# Minibinder design review: OsmC family peroxiredoxin

The target was an OsmC family peroxiredoxin from Chloroflexota, possibly a single domain of it.

Target sequence: MSNVALKWTGEDSQLFIGRDSFGHVVLSGSWPKDDPNWQEWKALKPSDLLLLSLASCSGYDVVMILGRQRQKLTNLYINVEGKQASEPPYQFTDIHMHYILEGEDLDESKVARAIQLSEERYCSVAATIRGVAKITHSYEIK

Starting binder, 84 residues: GSPLQEAKARLRELAESGEFKGMSLDDMEAIAKALAAEIVPDGSLEVDVFQLGEIVVFDIYYKGYTDVSEEKSAQLDVPAKDLQ

Predicted structure:
């Protein structure tokens, strides 16, 4: 069972301190109180946390699977693009995950299969989101 | 059934009987690959073994296929604590 906590930091900011199930800390939030000129998020944007959790969950699976298949993966970068509905509450409708992999003599079929296994079977974040947002992926091996 | 389901069932029996307890992932994989070769002698049936957090996965699939559909693959998931 996962238990996380979130604490508002108080009146002087619109920031939250979060803790995961193991006590690791994250800072999220919107903007300073009473700043009419705010143009951007001052800490992690809440909806971006969802996209990052997806990338982190899937990235973990891919690294672990490829390592067991003796693939010499030296770098993994995942770009996640989320399309949101045009009306409130702006839920994600489409999420695309682009994997960029570098390594020595990577086998493309093993890379493709590792991503497919994670997305379809083992990534709990993907499984949770799929009922609301369509998840797609692409990859390139450099 | 199918060779996929036969391999999965046989691997499940080995896991439940304790044959894999204390065994390295490499040794489990070697046994699983030998079992797959017994079921499909032409070598078209693959098994890879990996750990994803709290589970050890025996991924059984036909060579050359990347999709994870039930027609081309099967997975046996075993809690890692059951193999310690």
């Amino acid at each position: 069972m996962s238990n996380v906590a979130l604490k508002w930091t108080g009146e002087d900011s619109q920031l939250f301190i979060g803790r995961d199930s193991f006590g690791h800390v994250v800072l999220s939030g919107s903007w300073p109180k009473d700043d009419p000129n705010w143009q951007e998020w001052k800490a992690l944007k809440p909806s971006d946390l969802l996209l990052l959790s997806l990338a982190s969950c899937s990235g973990y699976d891919v690294v672990m699977i490829l390592g067991r298949q003796r693939q010499k993966l030296t770098n993994l970068y995942i770009n996640v693009e989320g399309k949101q509905a045009s009306e409130p509450p702006y839920q994600f409708t489409d999420i695309h995950m682009h994997y960029i992999l570098e390594g020595e003599d990577l086998d493309e079929s093993k890379v493709a299969r590792a991503i497919q296994l994670s997305e379809e079977r083992y990534c709990s974040v993907a499984a949770t989101i799929r009922g609301v947002a369509k998840i797609t992926h692409s990859y390139e091996i450099k | 059934g199918s060779p996929l389901q036969e391999a999965k069932a046989r691997l499940r029996e080995l896991a439940e009987s304790g044959e894999f307890k204390g065994m390295s992932l490499d040794d489990m994989e070697a046994i699983a690959k030998a079992l797959a070769a017994e079921i499909v002698p032409d070598g078209s049936l693959e098994v890879d073994v990996f750990q994803l957090g709290e589970i050890v996965v025996f991924d059984i699939y036909y060579k050359g296929y990347t999709d994870v559909s039930e027609e081309k693959s099967a997975q046996l998931d075993v809690p890692a604590k059951d193999l310690q």

Nothing here was measured; all structures and binding outcomes came from computational prediction.

## 1. T66→Q

With T66→Q, predicted binding went down. The binder's loop threonine had rested against S109 and A112 on a target helix, whereas glutamine kept only A112. Binder Y65 also lost its backbone hydrogen bond to target R113. The longer, more flexible side chain may have fitted this spot less closely, and T66 stayed.

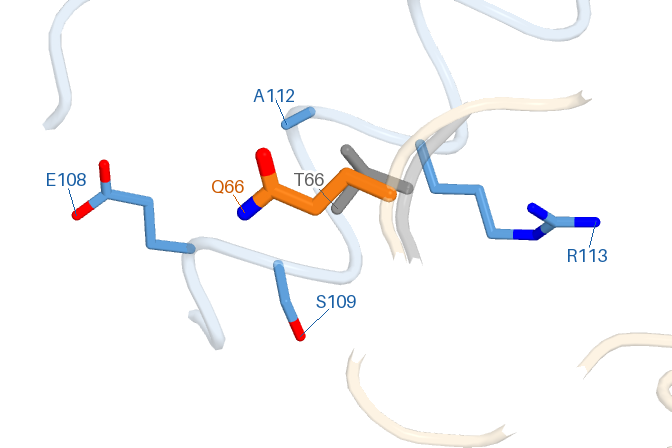
T66→Q beside target E108, S109, A112 and R113, with the old side chain in gray, the new one in orange and target residues in blue. The close-ups each come from a single predicted structure, whose polar contacts are dashed; a bond that most other predictions lack is treated as absent in the text.

## 2. Y65→S

When Y65→S was introduced, modelled binding improved. This binder loop position hydrogen-bonded to target R113 through the backbone both before and after, so the bond did not need the aromatic ring. Binder D67 lost its own backbone bond to R113, and the contacts did not explain the gain. The variant became the best design so far.

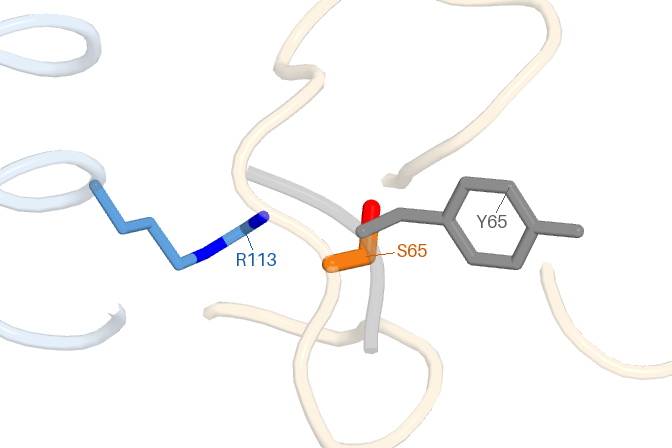
Y65→S near target R113.

## 3. D59→L

The D59→L variant was predicted to perform far worse than the best design so far. On the binder's second strand, aspartate had formed a salt bridge with target R113 and touched L117. Leucine lay against both but could not pair with the arginine's charge, the likely cost. Binder L25, T66 and V68 also lost contacts, and D59 was retained.

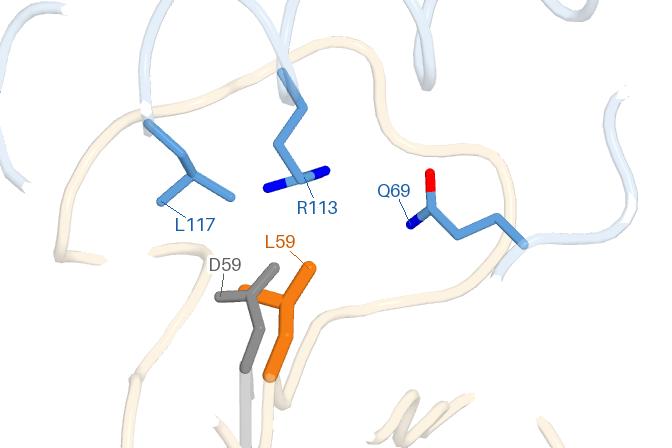
D59→L with target Q69, R113 and L117.

## 4. D26→K

Computed binding fell with D26→K. From the binder's second helix, aspartate had made salt bridges to target R68 and R70; lysine only grazed R68. Placing a positive charge beside these arginines probably outweighed a new salt bridge between binder D48 and target K110. The substitution was dropped.

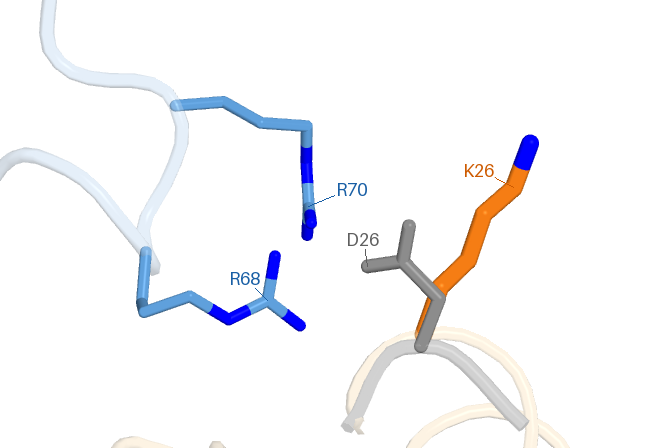
D26→K facing target R68 and R70.

## 5. Y61→R

Introducing Y61→R weakened predicted binding. The tyrosine, on the binder's second strand, had lain against target R113. Arginine kept that contact but brought like charges together. Repulsion may have unsettled the area, since binder D59 lost target L117, binder S65 its backbone bond to R113, and binder T66 its contact with target A112. Y61 remained.

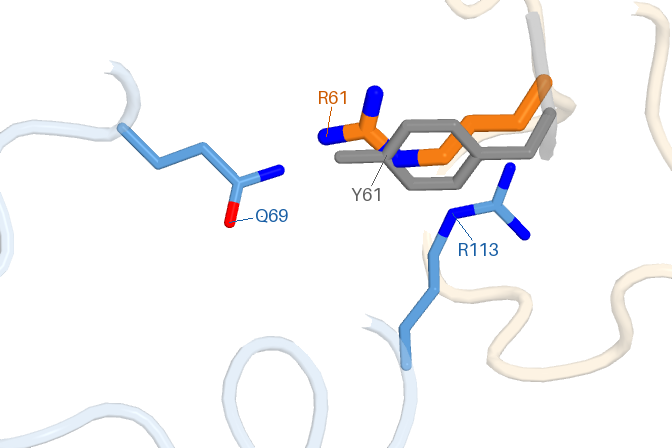
Y61→R with target Q69 and R113.

## 6. F50→I

In the model, the F50→I variant outperformed the best design so far. Phenylalanine on the binder's first strand had contacted target I65, R68 and L117. Isoleucine kept I65 and R68 and exchanged L117 for M64, suggesting that a smaller, branched hydrophobe sat better against this target helix. Although binder L25, L52 and S65 each gave up a contact, the substitution was carried forward alongside Y65→S.

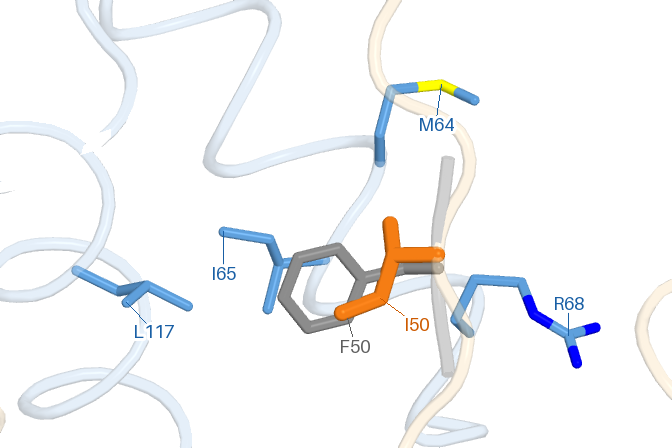
F50→I among target M64, I65, R68 and L117.

## 7. D59→F

Predicted binding dropped steeply with D59→F. The variant could not be placed on the target with confidence, so its contacts were uncertain. Phenylalanine, like leucine, lacked the charge for the binder's salt bridge to target R113, and its bulk may have added to the problem. It was not kept.

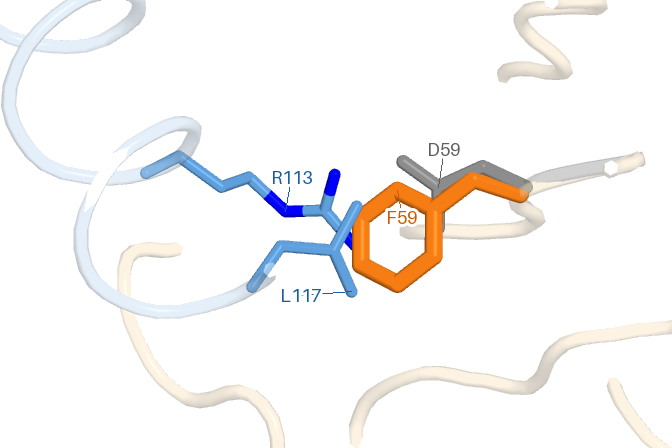
D59→F near target R113 and L117, with the variant superimposed on the earlier design's pose.

## 8. V68→H

Once V68→H was introduced, modelled binding declined. The binder's loop valine had nestled against target R113, Q116, L117 and E120, with a backbone hydrogen bond to R121. Histidine hydrogen-bonded to E120 but lost R113 and R121. Binder D77 gained a salt bridge to target R121, while binder Q75 lost its bond there and, along with binder I55, its contact with target Y122. A compact nonpolar side chain seemed the better fit, and V68 stayed.

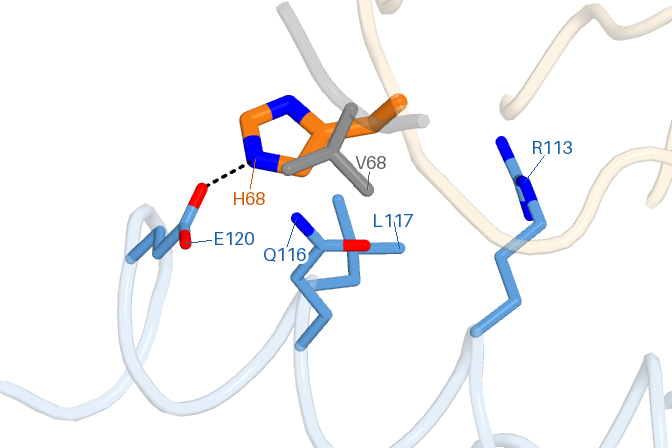
V68→H against target R113, Q116, L117 and E120.

## 9. D59→N

The D59→N variant fared far worse in prediction than the best design so far. Asparagine, close to aspartate in shape but neutral, lost the salt bridge and only brushed target Q69, R113 and L117. New bonds from binder S65 to target R113 and from binder D77 to target R121 did not compensate, and binder L52, V68 and Q75 lost contacts. Together with leucine and phenylalanine, this pointed to the negative charge as what mattered. D59 was kept.

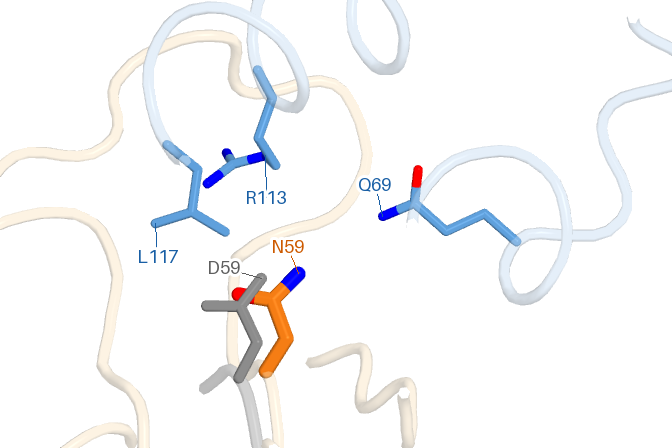
D59→N with target Q69, R113 and L117.

## 10. D26→K

With D26→K, now in a binder carrying I50, computed binding went down. Lysine again gave up the salt bridges to target R68 and R70 for a marginal contact with R68, and binder L52 lost target D61. The same result in both backgrounds supported a preference for an acid here, so D26 remained.

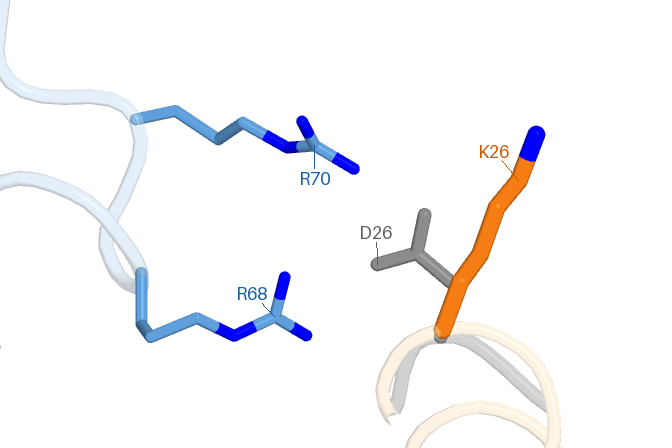
D26→K beside target R68 and R70.

## 11. L25→W

When L25→W went into the best design so far, predicted binding declined sharply. Leucine on the binder's second helix had lain against target R68, whose side chain offers a nonpolar stem. Tryptophan hardly reached it despite being larger, and binder L52 lost target D61. The rigid ring may have been unable to take leucine's place, and the substitution was discarded.

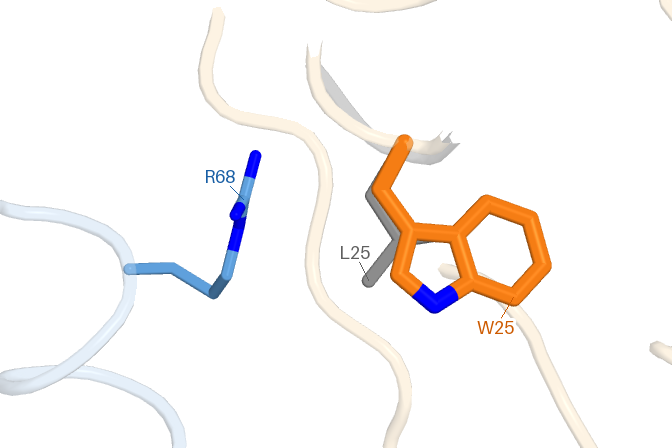
L25→W next to target R68.

## 12. L25→D

The L25→D variant was predicted to underperform the best design so far. Aspartate might have paired with target R68, but it made only faint contact and no salt bridge. Binder L52 gained target Y60, while binder Q75 lost target L117. Taken with tryptophan, this suggested that the position depended on a well-fitted nonpolar contact. L25 stayed.

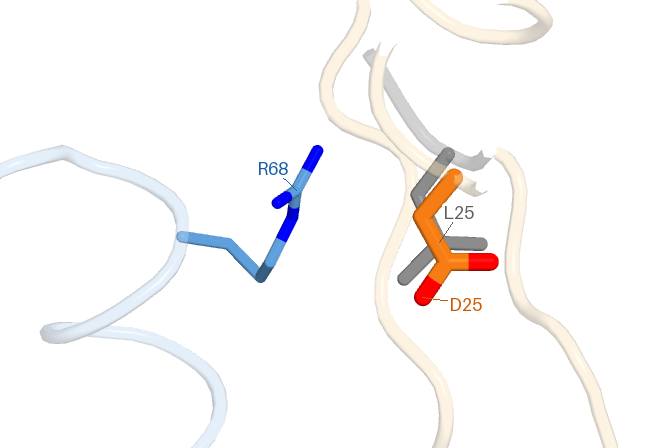
L25→D next to target R68.

## 13. I50→W

Modelled binding fell a long way with I50→W. The binder's tryptophan kept target I65 and R68, lost M64 and reached Q69 and L117. Meanwhile binder V68 lost target R113, and binder Q75 lost target L117 and Y122. Both aromatics tried here missed M64 and ranked below isoleucine, so ring bulk probably hindered close seating. I50 was retained.

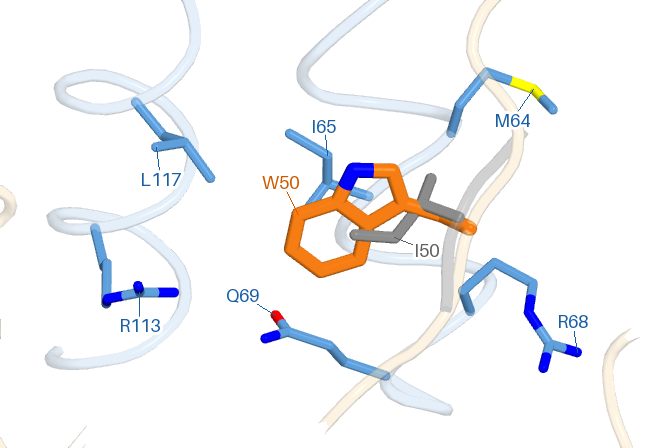
I50→W among target M64, I65, R68, Q69, R113 and L117.

## 14. D77→W

Introducing D77→W greatly weakened predicted binding. On the binder's third strand, aspartate had both touched and hydrogen-bonded to target Y122. Tryptophan lay against R121 and Y122 without that bond. Binder L52 traded target D61 for Y60, and binder I55 and V68 lost contacts. The missing bond, the added bulk or both may have been responsible, and D77 stayed.

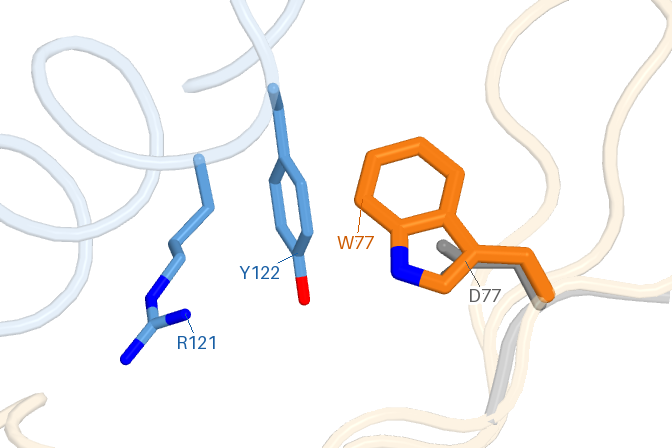
D77→W against target R121 and Y122.

## 15. G53→N

The G53→N variant was predicted to perform better than the best design so far. In the loop after the binder's first strand, glycine had offered target Y60 only a backbone hydrogen bond. Asparagine preserved it and added side-chain contact with Y60, a plausible source of the gain; it also tolerates many of the turn conformations that glycine adopts. Binder S65 regained its backbone bond to target R113, while binder I55 lost target Y122. The substitution was carried forward.

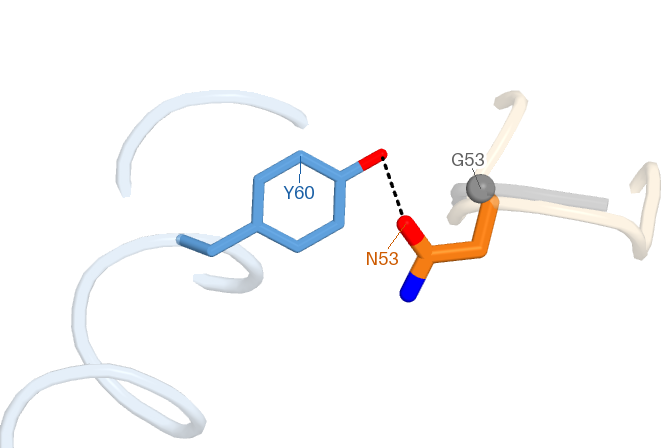
G53→N beside target Y60.

## 16. D48→F

Computed binding dropped heavily with D48→F. Aspartate on the binder's first strand had hydrogen-bonded to target Q69. Phenylalanine spread over target I65, R68 and Q69 but could not make that bond, and new backbone bonds from binder L25 and D67 did not rescue it. A small polar or acidic group apparently suited this site better than broader nonpolar contact. D48 was kept.

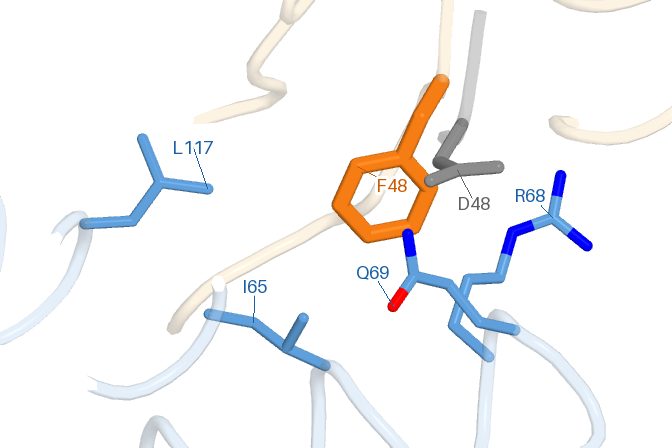
D48→F with target I65, R68, Q69 and L117.

## 17. L52→F

When L52→F was introduced, predicted binding declined steeply. Leucine on the binder's first strand had fitted among target Y60, D61, M64 and Y122. Phenylalanine kept D61 and Y122 and gained I65, but lost Y60 and M64. Neighbouring binder N53 also lost its backbone bond to target Y60, suggesting that the ring displaced the adjoining loop. L52 stayed.

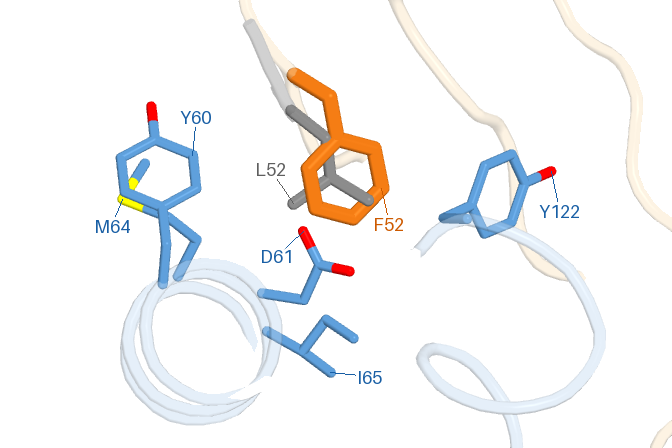
L52→F among target Y60, D61, M64, I65 and Y122.

## Overall best design

The best design combined Y65→S, F50→I and G53→N. It was predicted to bind far better than the starting design, with a confidently modelled interface.

Final sequence: GSPLQEAKARLRELAESGEFKGMSLDDMEAIAKALAAEIVPDGSLEVDVIQLNEIVVFDIYYKGSTDVSEEKSAQLDVPAKDLQ

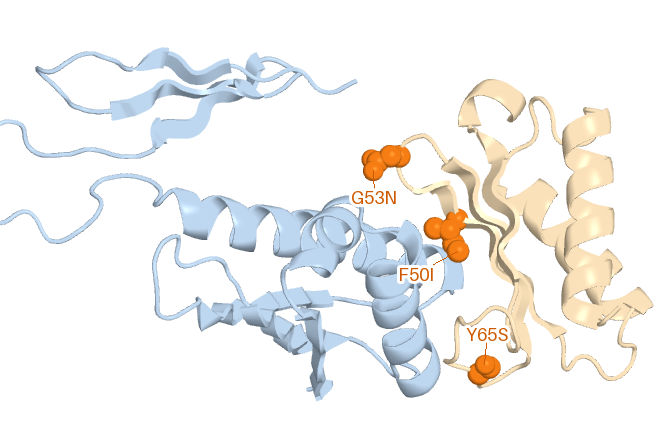
The whole final complex, with the target in pale blue, the binder in pale orange and side chains that differ from the start as orange spheres.

## What the target wants from a binder

The predictions favored acids opposite the target's arginines. Binder D59, paired with target R113, was the clearest case, since even asparagine carried a large penalty. Binder D26 and E29 paired with target R68 and R70, though E29 was never varied. Positive side chains at binder positions 26 and 61 were disfavored, and tyrosine was preferred at 61.

For nonpolar contact, the predictions favored moderately sized aliphatic side chains: binder L25 on target R68, binder I50 on target M64, I65 and R68, binder L52 between target Y60, M64 and Y122, and binder V68 on target Q116, L117 and E120.

Small polar residues were favored at the other tested sites: binder D48 at target Q69, binder D77 at target Y122, binder N53 at target Y60, and binder S65 and T66 along the target helix bearing S109, A112 and R113.

Above all, the predictions argued against removing the charge at binder position 59 or adding aromatic bulk. Every phenylalanine or tryptophan introduced, at binder positions 25, 48, 50, 52, 59 and 77, greatly lowered predicted binding, even where it touched more of the target.